# Side-chain changes in a minibinder against a dehydrogenase

A proline marks this site on the target, a dehydrogenase. It sits where a loop turns into a helix, with arginines on one side and a largely hydrophobic patch on the other. The binder is an 81-residue miniprotein that meets the site with two helices. All structures and binding outcomes described here are computed rather than measured.

Target sequence: MHSPHAKRPGSKPPSPRGIRRACSKELYRTTKRLKLYLPPETLKQGEELYYRKVIGNLIWIHENYSNKKLLCDWWEKDVCSELAELWQVPERQLASAFRDAFGG

Starting binder sequence: SSERLKRLIGIVAERIMRLEAELDRLKERRERGEASEELEEMIRMIESILDALDEIFIALVRALKAAKAAEEAAGAGGHSQ

Predicted structure:
Amino acid sequence: MHSPHAKRPGSKPPSPRGIRRACSKELYRTTKRLKLYLPPETLKQGEELYYRKVIGNLIWIHENYSNKKLLCDWWEKDVCSELAELWQVPERQLASAFRDAFGG
Amino acid sequence: SSERLKRLIGIVAERIMRLEAELDRLKERRERGEASEELEEMIRMIESILDALDEIFIALVRALKAAKAAEEAAGAGGHSQ
Repeated sequence: MHSPHAKRPGSKPPSPRGIRRACSKELYRTTKRLKLYLPPETLKQGEELYYRKVIGNLIWIHENYSNKKLLCDWWEKDVCSELAELWQVPERQLASAFRDAFGG
Repeated sequence: SSERLKRLIGIVAERIMRLEAELDRLKERRERGEASEELEEMIRMIESILDALDEIFIALVRALKAAKAAEEAAGAGGHSQ
């Protein structure tokens, strides 16, 4: 039977490399909004932290990825404080920058 | 169990990240002119391992989706156990 609704059940999950690239792009856009200058190693540590958070919540994120407000709420709740501490950035400014960058 | 699958996915993802970092370092050496047959063989080996781990990752995520669906259906069915 052909897919009558053009929607494939069990669509291919994102690759680990694709996930890593998305995390890096998202944090790059966020740091640009803050005009934040980080040593390359510090920036990479933040990307790895974020990647681990995404992997730990992968199914939920992919089920909700089109809901930008909900994703930004999750990011602010579950990512922001650890990343802000690592990068020595005020938590509120970091959360706001991420939300502004992604429209949530 | 879905919790064990989540743990395995995290382990595989971490290993992929570490190998990608190592591959990047090897490719930087090649760009600096340290090309050798040994270096190229190491790069090919790591790329092969990454291909296998990508397949394992995808299989694990599909298994997790299936496990969550089965758990949801079992709870929704009103069964005795």

In the starting model, binder helix 1 lies against target P16, Y51 and I55 and forms salt bridges with target R20, E48 and R52. Helix 2 covers target P13, P16, I19, I55, L58 and I59. Each variant is made from the best design so far and compared with it.

## E20→P

The E20→P variant is predicted to leave the binder far less able to bind. In helix 1, E20 rests against target R17 and pairs with target R20. With proline, the binder cannot be placed reliably. Proline removes the charge and lacks the backbone amide hydrogen that a helix needs, so it probably distorts helix 1.

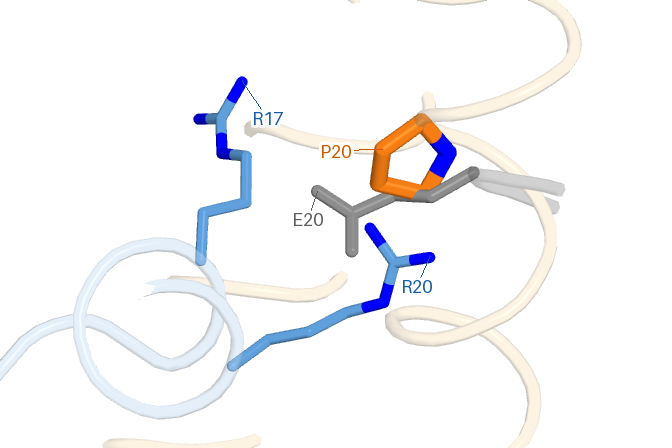
E20→P is shown with target R17 and R20, with the old side chain gray, the new one orange and target residues blue. Here and below, any dashes link polar atoms that lie close in one sampled model; the discussion ignores those that don't recur across predictions.

## K65→M

The modeled complex suggests that K65→M leaves binding about the same. Methionine keeps this helix 2 position's contact with target I59 and also reaches target H62. Elsewhere, binder D54 meets target P16, while binder R18 loses both its salt bridge to target E48 and its proximity to target R52. These shifts bring no evident net benefit, and K65 stays.

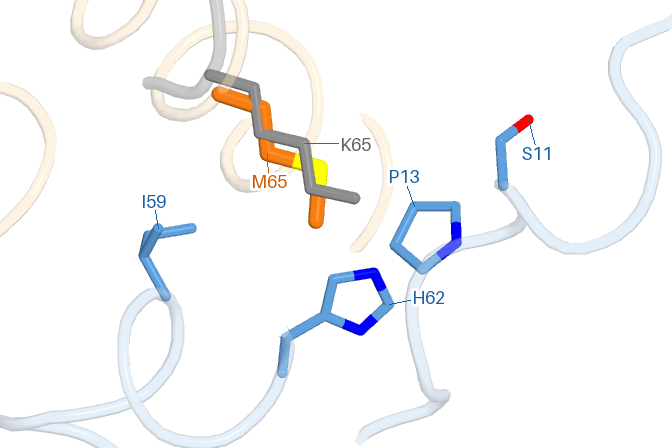
K65→M is shown with target S11, P13, I59 and H62.

## R18→Y

For the R18→Y variant, the predicted strength of binding shrinks. R18, in helix 1, pairs with target E48 but sits near the like-charged target R52. Tyrosine makes no lasting contact, although binder D51 and D54 gain salt bridges to target R17. The lost E48 pairing may contribute, but it also vanishes without penalty in K65→M, so the explanation is incomplete.

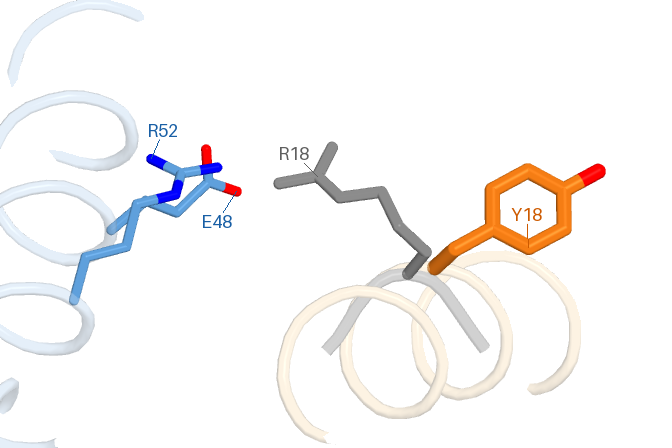
R18→Y is shown with target E48 and R52.

## A13→V/F57→Y

A13→V/F57→Y is flagged for a possible large loss of affinity. In helix 1, A13 lies against target Y51 and I55, while F57 in helix 2 nestles among target P16, I19, I55 and L58. The variant has no dependable bound arrangement. Valine may crowd a close fit, and tyrosine may bury a hydroxyl among nonpolar groups, but their effects cannot be separated.

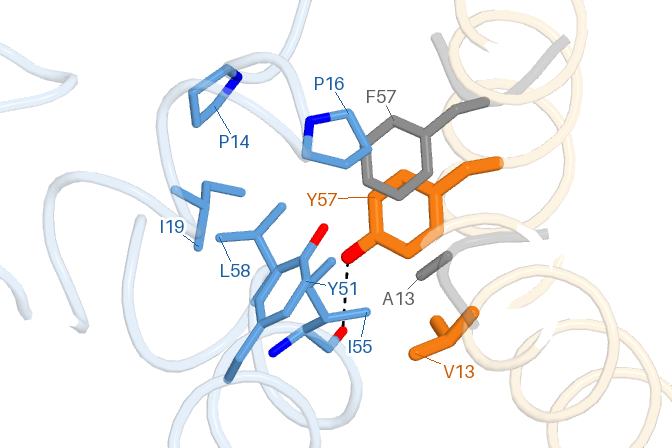
A13→V/F57→Y is shown with target P16, I19, Y51, I55 and L58.

## I9→N/E14→R

The I9→N/E14→R variant is expected to be much less able to bind. Both positions are in helix 1, where I9 only grazes target I55 and E14 forms a salt bridge with target R52. After the changes, the binder's placement is uncertain. Turning attraction to R52 into repulsion is a plausible cause, although asparagine could also weaken the helix.

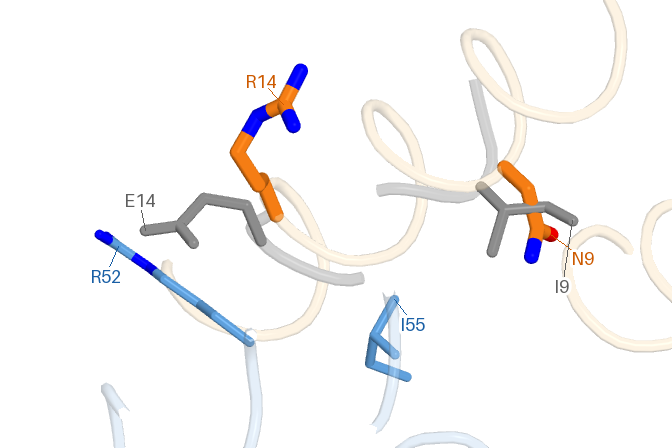
I9→N/E14→R is shown with target R52 and I55.

## R18→Y/E20→Q

Modeling suggests that R18→Y/E20→Q greatly loosens binding. The changes remove the helix 1 charges that pair with target E48 and R20, and no convincing complex emerges. The loss exceeds that of R18→Y alone, implying that glutamine adds harm in this setting, perhaps by giving up a salt bridge without supplying more nonpolar surface.

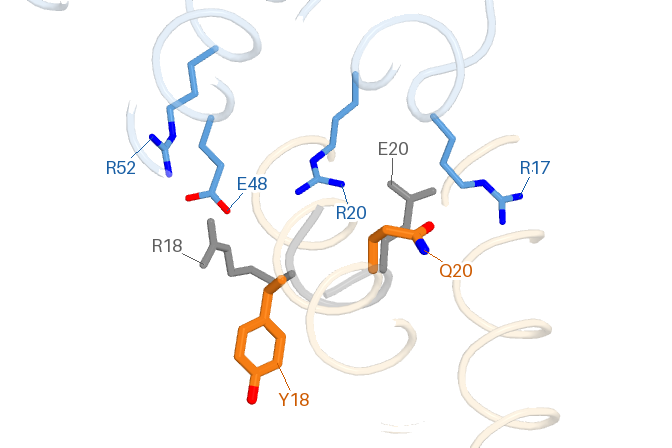
R18→Y/E20→Q is shown with target R17, R20, E48 and R52.

## E14→L

For the E14→L variant, computed binding strength falls. Leucine still touches target R52 but cannot form the salt bridge that glutamate makes. New pairings of binder D51 and D54 with target R17 do not make up the difference. This position appears to benefit from negative charge, which also fits the I9→N/E14→R result.

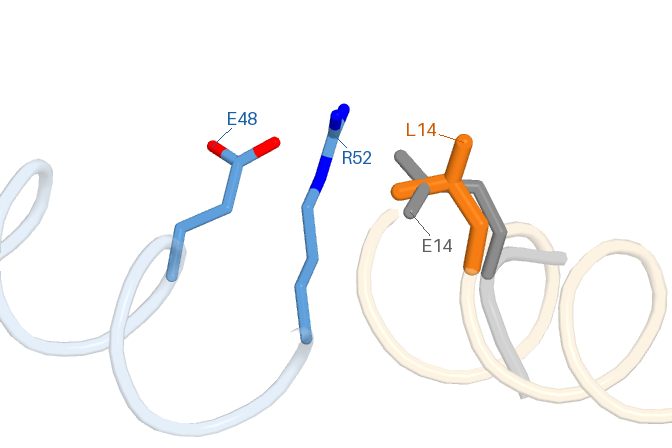
E14→L is shown with target E48 and R52.

## K68→Y

The prediction for K68→Y is little or no effect on affinity. Lysine and tyrosine both lean on target I59 from helix 2, so the ring seems to add little. Binder D51 and D54 again pair with target R17, without evident gain. The starting sequence remains the best design so far.

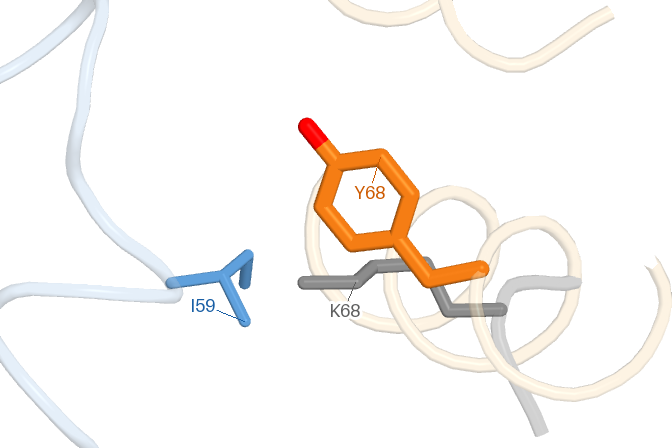
K68→Y is shown with target I59.

## E20→M

The E20→M variant is predicted to leave the binder far better able to bind. Methionine gives up the salt bridge to target R20 and lies along both target R17 and R20. Binder L50 and D51 also engage target R17, through packing and a salt bridge respectively, and the backbone of binder A13 gains a hydrogen bond to target Y51.

Arginine has a hydrocarbon stem beneath its charged tip, and a flexible, nonpolar side chain may cover these stems well enough to seat both helices better. That would distinguish methionine from polar glutamate and glutamine and from helix-breaking proline. E20→M is carried forward.

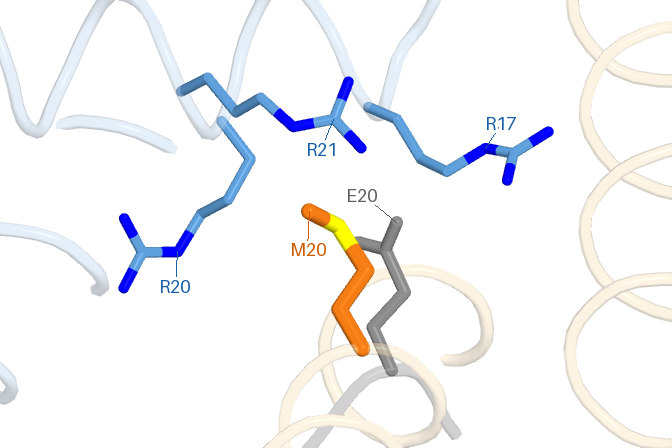
E20→M is shown with target R17, R20 and R21.

## M17→Y

The modeled complex suggests that M17→Y does not appreciably alter binding relative to the E20→M design. Like methionine, tyrosine reaches from helix 1 to target R20, E48 and Y51, and it adds a hydrogen bond to target E47. Binder D24 gains a salt bridge to target R20, but binder E14 approaches the like-charged target E48, and binder L50 and D54 lose their packing against target R17 and P16. Gains and losses may cancel, and M17 stays.

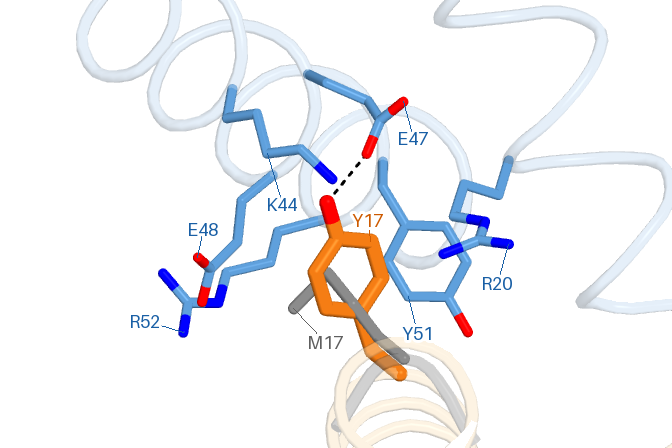
M17→Y is shown with target R20, E47, E48 and Y51.

## A13→I

For the A13→I variant, predicted binding strength drops sharply. Alanine fits against target Y51 and I55, close enough for its backbone to hydrogen-bond to Y51. With isoleucine, the model finds no trustworthy fit. A larger, branched side chain probably holds helix 1 away from the target, a reading consistent with A13→V/F57→Y.

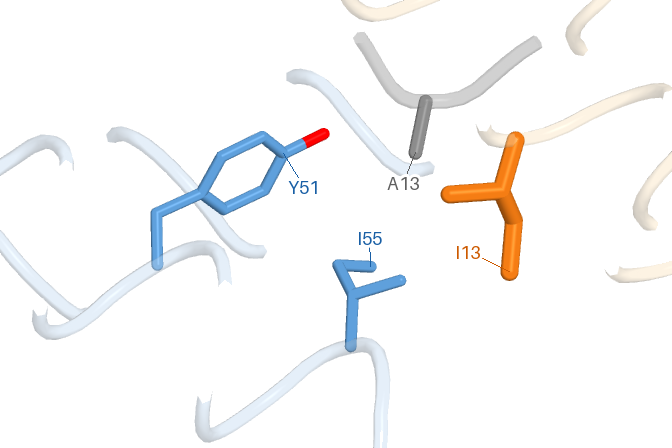
A13→I is shown with target Y51 and I55.

## L64→F

L64→F carries a predicted large loss of affinity. Both side chains contact target I59 from helix 2, and the only contact lost is between binder M17 and target R20. The rigid ring may shift the binder, but the contacts do not explain a penalty this large.

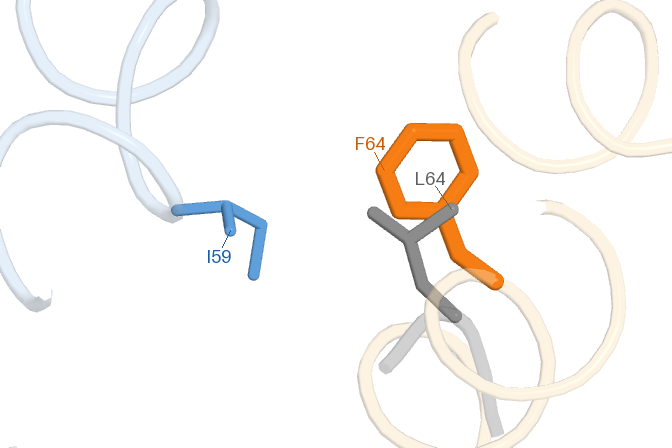
L64→F is shown with target I59.

## I16→V/R62→Y

The I16→V/R62→Y variant is expected to make the binder better able to bind. In helix 1, the smaller valine preserves the contact with target P16. In helix 2, R62 only brushes target P13 in the E20→M design, whereas tyrosine settles against it. Binder D54 also gains contact with target S15.

Aromatic rings often stack well on proline, which makes Y62 a plausible contributor, but neither change is tested alone. Both are carried forward with E20→M.

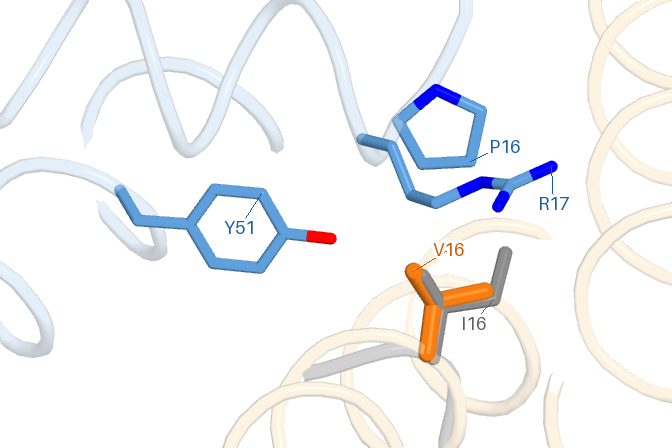
I16→V is shown with target P16, R17 and Y51.

## M17→Q

Modeling suggests that M17→Q leaves binding level with the best design so far. Glutamine retains the contacts with target R20, E48 and Y51 and adds a hydrogen bond to R20. As with tyrosine here, the extra bond brings no clear advantage, possibly because it only replaces bonds to water. The change is not kept.

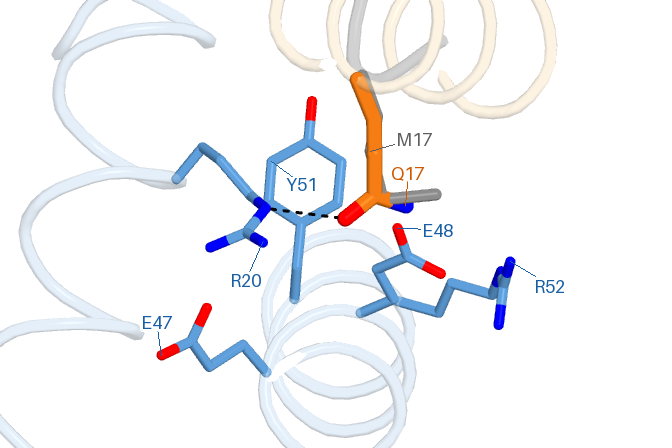
M17→Q is shown with target R20, E48 and Y51.

## F57→Q

For the F57→Q variant, computed binding strength shrinks greatly. Phenylalanine spans target P16, I19, I55 and L58, whereas glutamine reaches only P16. The smaller, polar side chain probably leaves this hydrophobic patch poorly filled.

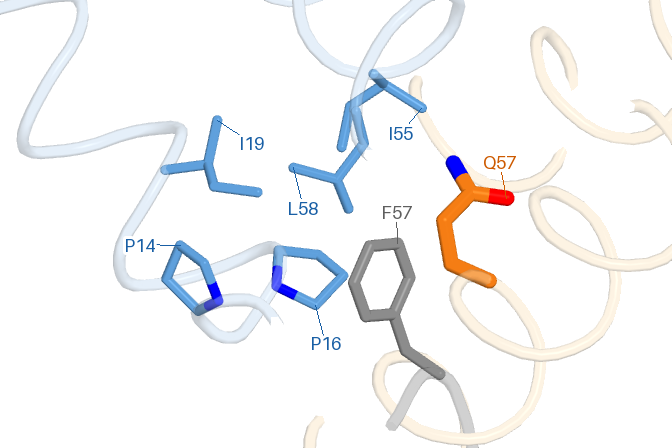
F57→Q is shown with target P16, I19, I55 and L58.

## D54→E

D54→E registers as a possible neutral change for affinity in the model. In helix 2, either acid lies against target S15 and P16 and forms a salt bridge with target R17. The site appears to accommodate the extra methylene without profiting from it, and D54 stays.

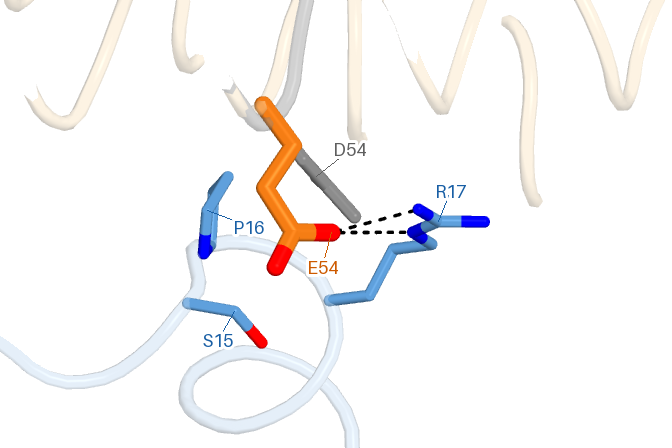
D54→E is shown with target S15, P16 and R17.

## Final design: I16→V/E20→M/R62→Y

The best design overall carries I16→V/E20→M/R62→Y. It is predicted to bind far better than the starting design, and its interface is modeled with confidence.

Final binder sequence: SSERLKRLIGIVAERVMRLMAELDRLKERRERGEASEELEEMIRMIESILDALDEIFIALVYALKAAKAAEEAAGAGGHSQ

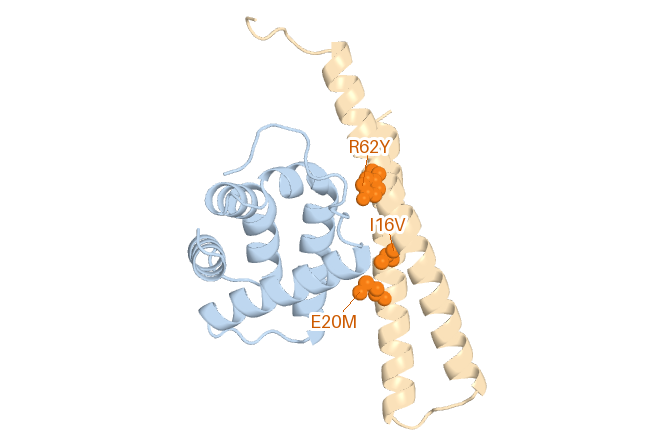
The final complex is shown with the target pale blue, the binder pale orange and the side chains changed by I16→V/E20→M/R62→Y as orange spheres.

## What this target wants from a binder

The predictions favor a closely fitted, mostly nonpolar interface. Binder position 57 does best with phenylalanine against target P16, I19, I55 and L58, and position 13 with a small alanine against target Y51 and I55. Position 20 favors methionine along target R17, R20 and R21, even though their charge might suggest an acid. Leucine suits position 64 beside target I59, and binder V16 and Y62 are favored as a pair against target P16 and P13.

Charge appears useful at binder E14, opposite target R52, while binder D51 and D54 pair with target R17. Binder positions 17, 54, 65 and 68 tolerate the alternatives tried, but added contacts there bring no predicted gain.

The predictions argue against proline at binder position 20, extra bulk at 13 or 64, a polar side chain at 57, tyrosine at 18, and loss of the acid at 14.